# Minibinder mutations at a helical site on an AIG2 family protein

A phenylalanine facing the binder's first helix marks this site on an AIG2 family protein from *Paraburkholderia silvatlantica*. Nearby target arginines face the second helix of the 73-residue minibinder. All structures and binding effects described here are computed, not measured.

Target sequence: MDSSSEFSYFAYGSNMSVRRLVARLPSARVVTTGFVTGYKLAFDKLSKKDGSGKCDCEHTGNGGDRVYGVIFSVVRGERQALDTFEGAGKGYEPLSVRVETATGGVYALTYVATKKQPGLQPYHWYKQHVLVGAREANLPDDYVRAIEAVVSIDDPDSARTETELRAYSAI

Starting binder: QDYSDLSDDEFAELLEERYEKVKEKFEEASKEPDTPANRVKREIYKHAAEMAKDELEAYRRKIRRKRRRRRRQ

The two are predicted to dock like this:
Amino acid sequence: MDSSSEFSYFAYGSNMSVRRLVARLPSARVVTTGFVTGYKLAFDKLSKKDGSGKCDCEHTGNGGDRVYGVIFSVVRGERQALDTFEGAGKGYEPLSVRVETATGGVYALTYVATKKQPGLQPYHWYKQHVLVGAREANLPDDYVRAIEAVVSIDDPDSARTETELRAYSAI
Amino acid sequence: QDYSDLSDDEFAELLEERYEKVKEKFEEASKEPDTPANRVKREIYKHAAEMAKDELEAYRRKIRRKRRRRRRQ
Repeated sequence: MDSSSEFSYFAYGSNMSVRRLVARLPSARVVTTGFVTGYKLAFDKLSKKDGSGKCDCEHTGNGGDRVYGVIFSVVRGERQALDTFEGAGKGYEPLSVRVETATGGVYALTYVATKKQPGLQPYHWYKQHVLVGAREANLPDDYVRAIEAVVSIDDPDSARTETELRAYSAI
Repeated sequence: QDYSDLSDDEFAELLEERYEKVKEKFEEASKEPDTPANRVKREIYKHAAEMAKDELEAYRRKIRRKRRRRRRQ
């Protein structure tokens, strides 16, 4: 396939933050928002890098469960970079999902956790990336409040916290 | 299935390429008329470039430490 063609990517975690995603995938642009039914947002993905909980789109099969997110357009030539940054094969796997949008269903690539553990908590800086993205996308208020209510913890690596949050100093 | 198995050097090159491309996007945005929408666009790419630079430099530091430890083994 033509490497200049584009694909749809559904981000539901820290990659909903446009500046964060563009830093890694310069071709990324917002298309729309939507949700996947039968899934629940969880912070149950074990980060091998730092031991904290990262976002997961957990399949429940319950029609009342939804994960909201952003559909980005990305050029095909950036697919390998996306797989690398998402940790495909290293705790996440790619999945095609049907995203419900205001104009109908759209199939998009997303990533679901394969390395899961109950009881994990995200670091404050990671939760902030998720919240910035959710607020930028104007996701439903009750959904955003549910994310705000997730307990987050201090990262013992304070330099990493400073680096991760630098771009949000005016927030 | 072609999941990423990039070497340390290949991943550093990926980060370098992303940083250079984001800087290019910022330069392009900086040539656009000074409207409120274009200011937002410029700020997004400016912050994205800072994040990309921070990530690249952190990774380079990590790899230098890793290589020093191996040579001292």

Each candidate is compared with the parent, the best design up to that point. Mutations are always in the binder.

## Ala48Val

With Ala48Val, the binder is predicted to bind far less strongly. Ala48, in helix 2, rests against target Arg19, Val22 and Ala23. The candidate has no reliable pose, suggesting too little room for a branched side chain.

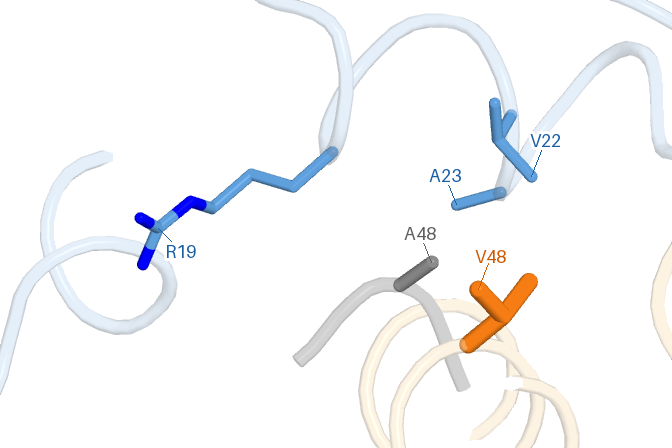
Ala48Val beside target Arg19, Val22 and Ala23, with the old side chain gray, the new one orange and target residues blue. Each close-up shows one of several predicted models, with close polar atoms joined by dashes; only those that persist from model to model count as bonds in the text.

## Phe11Ile/Met51Glu/Ala52Val

Phe11Ile/Met51Glu/Ala52Val is expected to leave the binder much less able to bind. In the parent, helix 1 residue Phe11 meets target Thr84 and Phe85. In helix 2, Met51 meets target Arg19, Arg20 and Ala167, and Ala52 meets target Ala23. No dependable complex emerges, and this candidate cannot separate the three effects.

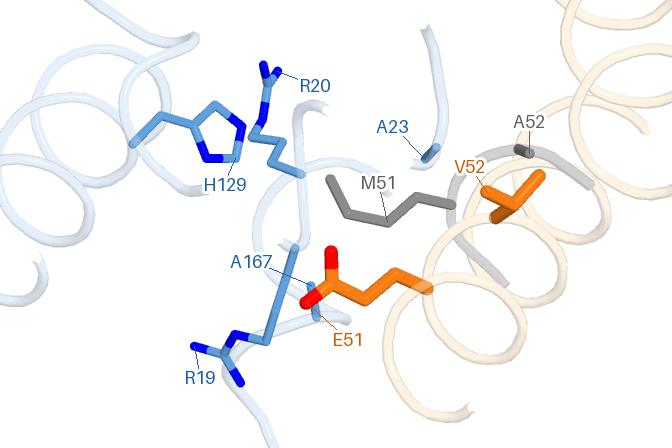
Met51Glu and Ala52Val with target Arg19, Arg20, Ala23, His129 and Ala167.

## Tyr3Gly

Against the parent, Tyr3Gly is predicted to be the weaker binder. Tyr3, in the N-terminal loop, lies on target Ala88, Gly89 and Pro94, whereas glycine only grazes target Thr84, Gly87 and Lys90. Binder Gln1 gains contact with target Tyr92, but Leu14 loses target Ala81. The lost ring packing apparently goes uncompensated.

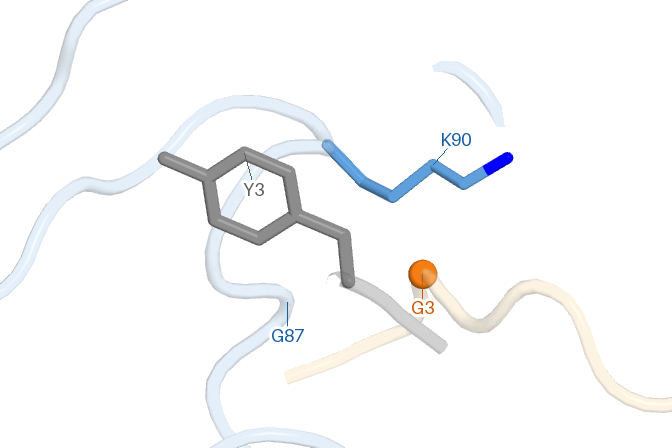
Tyr3Gly near target Gly87 and Lys90, with the old binder laid onto the new pose.

## Glu55Arg

The computed effect of Glu55Arg is negligible. Glu55, in helix 2, forms a salt bridge with target Arg24. Arginine pairs with target Glu164 instead, while sitting near the like charges of target Arg20 and Arg24. One ion pair may simply substitute for the other, and the parent stands.

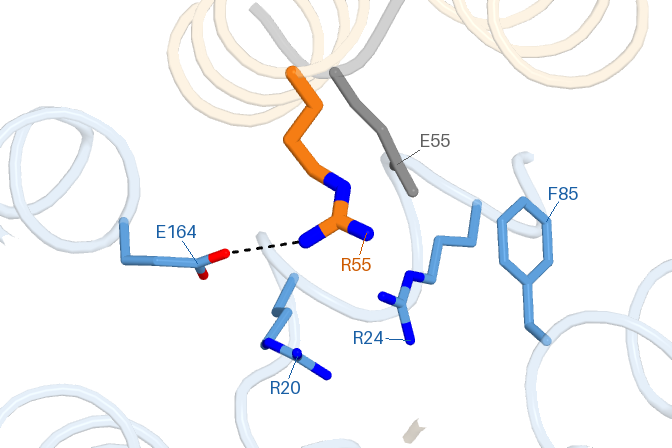
Glu55Arg among target Arg20, Arg24, Phe85 and Glu164.

## Phe11Lys/Val22Ile/Glu55Asp

If the binder carries Phe11Lys/Val22Ile/Glu55Asp, its predicted binding is far weaker. Lysine replaces the ring beside target Phe85, isoleucine enlarges a helix 1 residue touching target Ala23 and Pro26, and aspartate shortens the partner of target Arg24. Any of these could contribute, and no trustworthy pose is available to distinguish them.

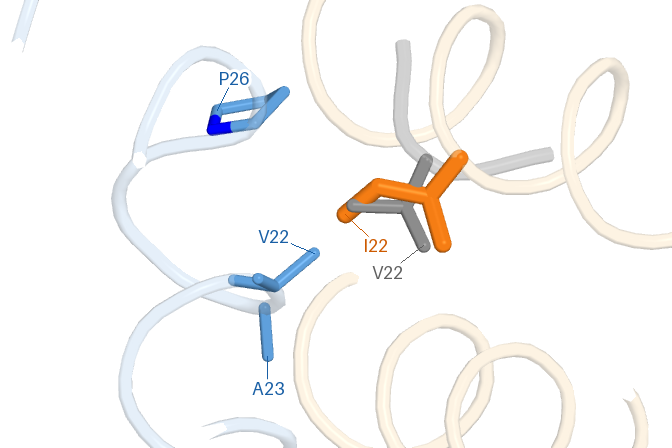
Binder Val22Ile beside target Val22, Ala23 and Pro26.

## Met51Val

Met51Val is expected to impair binding severely. Valine keeps target Ala167 and picks up Ala23, but gives up methionine's packing on target Arg19 and Arg20. The pose shifts, and binder His47 loses its hydrogen bond to target Arg19. Valine is probably too short to lie along the arginines, and it also favors helices less.

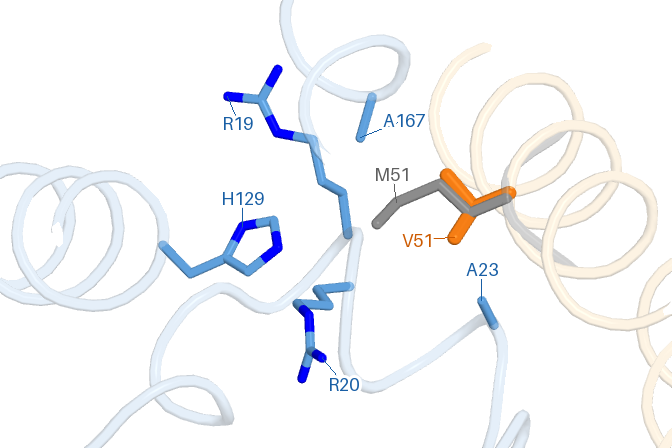
Met51Val with target Arg19, Arg20, Ala23, His129 and Ala167.

## Met51Glu

Relative to the parent, Met51Glu alone is modelled as a far weaker binder, with no credible pose. Although target Arg19 and Arg20 are positive, an acid does not replace methionine between them and target Ala167. Together with the valine result, this suggests a need for both length and nonpolar character.

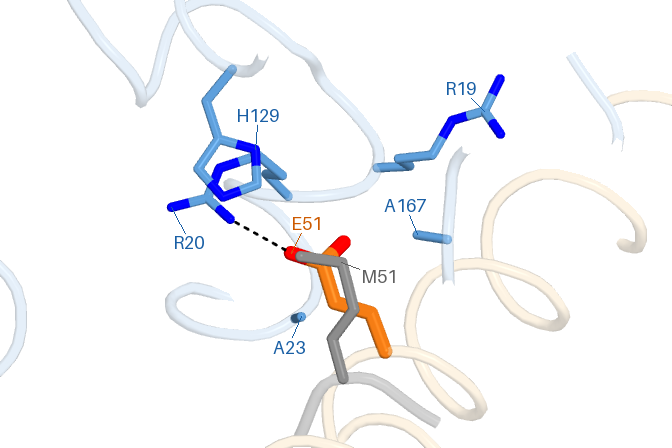
Met51Glu with target Arg19, Arg20, Ala23, His129 and Ala167.

## Asp54Lys

The prediction for Asp54Lys is strongly detrimental. Asp54, in helix 2, touches target Thr163 and forms a salt bridge with target Arg166. The candidate cannot be placed reliably, plausibly because lysine turns that attraction into repulsion.

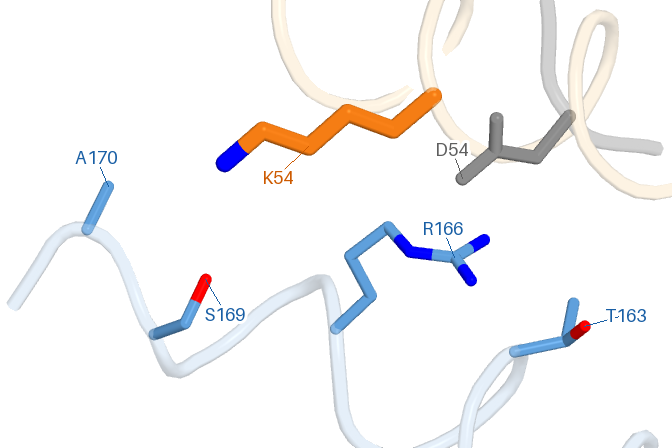
Asp54Lys near target Thr163, Arg166, Ser169 and Ala170.

## Ser4Val/His47Glu/Ala48Ser

With Ser4Val/His47Glu/Ala48Ser, the binder is predicted to bind more strongly. Loop residue Ser4 touches target Thr84, while Val4 makes no stable contact. In helix 2, Glu47 replaces histidine's hydrogen bond to target Arg19 with a salt bridge and gives up target Ala167. Ser48 stays against target Val22 and Ala23 and adds a hydrogen bond to the Arg19 backbone. Binder Ile44 also gains target Val18.

Engaging both the charge and the backbone of target Arg19 may explain the gain, but no mutation is tested alone. All three pass into the new parent.

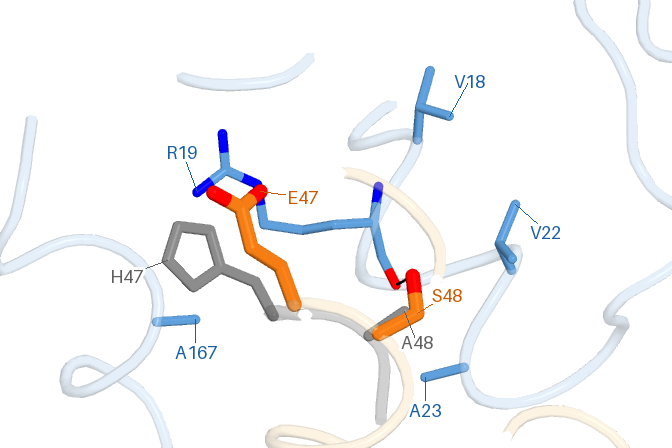
His47Glu and Ala48Ser with target Val18, Arg19, Val22, Ala23 and Ala167.

## Arg18Tyr

Arg18Tyr is expected to leave the binder far less able to bind. Arg18, in helix 1, lies against target Arg24 and Phe85 and forms a salt bridge with target Glu78. Tyrosine lacks the charge and flexibility for this arrangement, which may be why no convincing pose appears.

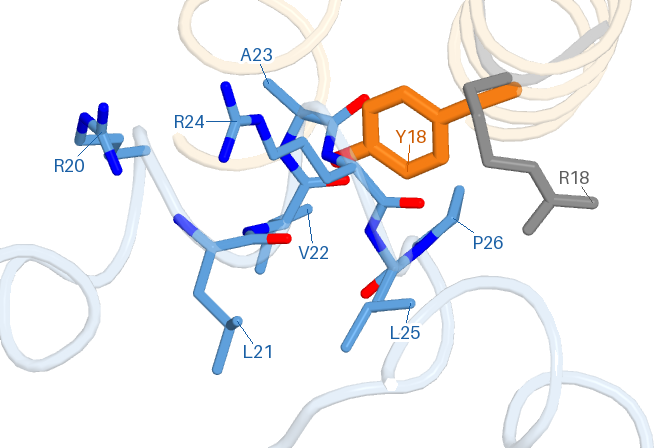
Arg18Tyr laid onto the earlier design's pose, beside target residues Arg20 to Pro26.

## Lys21Leu

Compared with the parent, Lys21Leu is predicted to be the stronger binder. Both side chains contact target Pro26 from helix 1, but leucine may suit the nonpolar proline ring better. Binder Arg18 also gains a hydrogen bond to the backbone of target Arg24, and Tyr3 gains contact with target Asp83. This candidate becomes the parent.

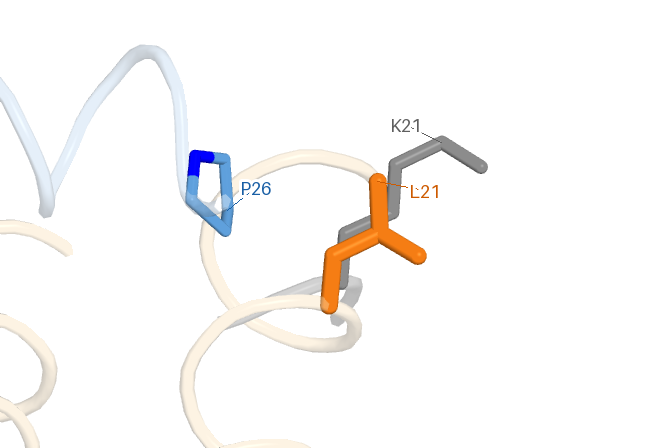
Lys21Leu beside target Pro26.

## Gln1Asn

The computed verdict on Gln1Asn is neutral. The terminal Gln1 only brushes target Pro94, and the shorter asparagine has no persistent partner. Little seems to be at stake in this pose, and Gln1 is retained.

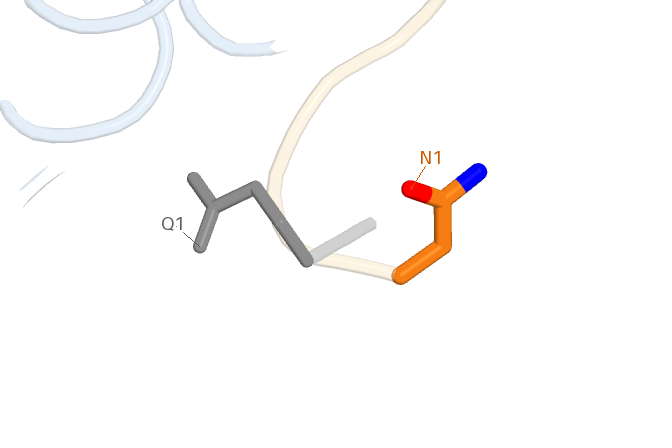
Gln1Asn, with the old binder laid onto the new pose and no target residue close enough to be drawn.

## Asp54Glu

Given Asp54Glu, the binder is predicted to bind about as strongly. Glutamate preserves the salt bridge and packing with target Arg166 and adds packing and a hydrogen bond with target Thr163. These additions bring no clear benefit, suggesting that charge matters more than length here. Asp54 stays.

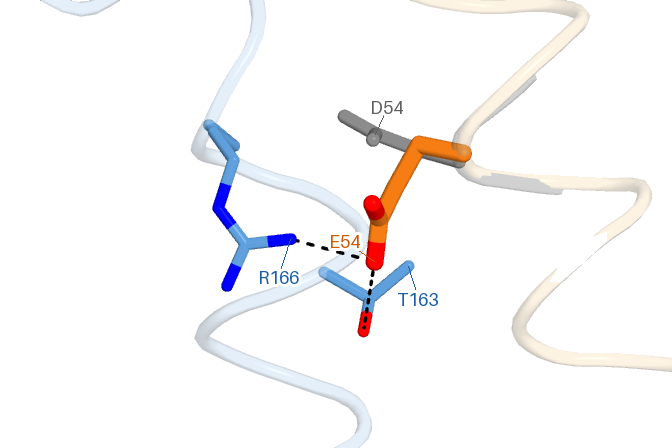
Asp54Glu with target Thr163 and Arg166.

## Tyr45Asp/Ala52Phe/Asp54Pro

Tyr45Asp/Ala52Phe/Asp54Pro is expected to reduce binding greatly, and it yields no reliable complex. All three positions lie in helix 2. Aspartate replaces a ring resting on target Val22, phenylalanine adds bulk where alanine meets target Ala23, and proline removes the partner of target Arg166 and may distort the helix. Their individual effects remain unresolved.

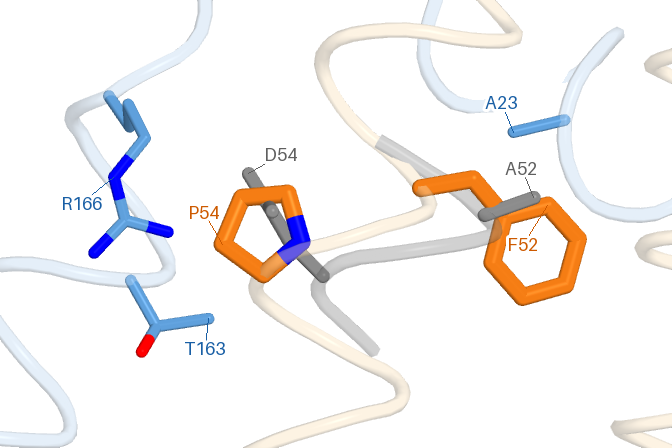
Ala52Phe and Asp54Pro laid onto the earlier design's pose, near target Ala23, Thr163 and Arg166.

## Ser48Asp

Versus the parent, Ser48Asp is modelled as a much weaker binder and has no dependable pose. Ser48 fits against target Arg19, Val22 and Ala23, hydrogen bonding to the Arg19 backbone. Aspartate is larger and, when charged, cannot donate a side-chain hydrogen bond. As with valine, the space probably accepts only something smaller.

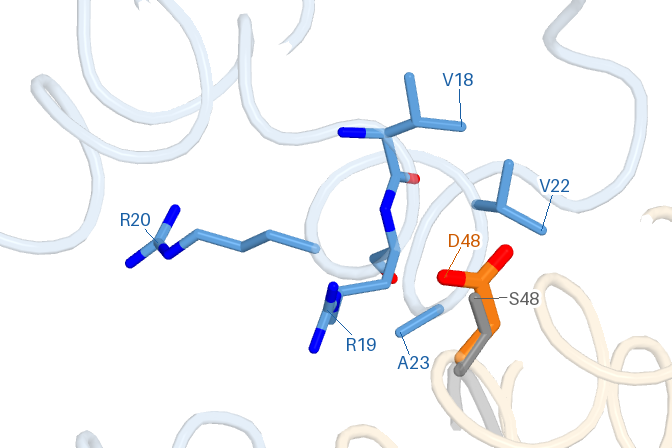
Ser48Asp laid onto the earlier design's pose, with target Val18, Arg19, Arg20, Val22 and Ala23.

## Tyr3Gly in the current parent

The predicted effect of Tyr3Gly in this background is beneficial. Tyr3 lies on target Asp83, Ala88 and Gly89, whereas Gly3 forms a backbone-to-backbone hydrogen bond with target Phe85. The pose shifts, and binder Gln1 now hydrogen bonds to target Tyr9 and the Phe10 backbone and touches Ala11. In exchange, binder Asp5 loses its salt bridge to target Lys90, Phe11 loses target Thr84, and Leu15 loses target Phe85.

Glycine's flexibility may let the N-terminus settle into a new position. The contacts do not explain why the same mutation is unfavorable in the starting design. Here it is kept.

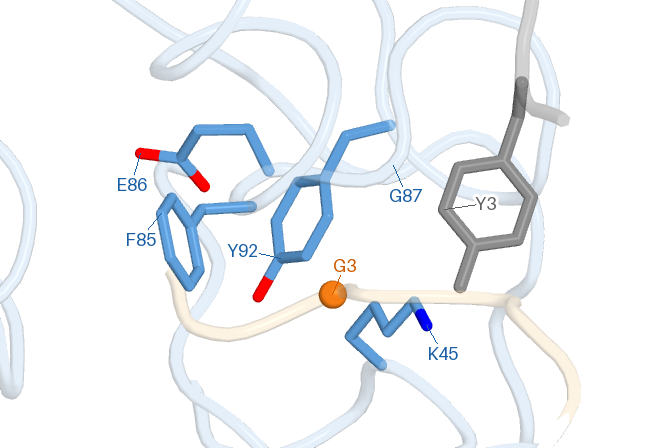
Tyr3Gly with target Lys45, Phe85, Glu86, Gly87 and Tyr92, the old binder laid onto the new pose.

## Final design

The best design carries Tyr3Gly/Ser4Val/Lys21Leu/His47Glu/Ala48Ser. It is predicted to bind far better than the starting binder, and its interface is modelled with confidence.

Final binder: QDGVDLSDDEFAELLEERYELVKEKFEEASKEPDTPANRVKREIYKESAEMAKDELEAYRRKIRRKRRRRRRQ

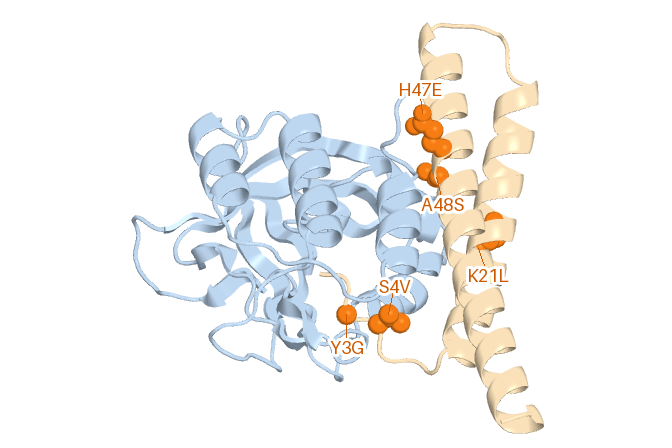
The final complex, with the target pale blue, the binder pale orange and side chains that differ from the start as orange spheres.

## What the target favors

In helix 2, the predictions favor a small residue at binder position 48, against target Arg19, Val22 and Ala23, and the long, nonpolar Met51 along target Arg19 and Arg20. Either acid serves at position 54, opposite target Arg166. Glu47 complements target Arg19, although it is tested only in combination, and position 55 tolerates either charge.

In helix 1, they favor Arg18 opposite target Glu78 and leucine over lysine at position 21, near target Pro26, although that contact is absent from the final pose. Binder Phe11 and Leu14 cover target Phe85, but neither is tested alone. Glycine at position 3 is favored only in the later background, where Gln1 makes extensive contacts with the target.

The predictions argue against valine or aspartate at binder position 48, valine or glutamate at 51, lysine at 54 and tyrosine at 18.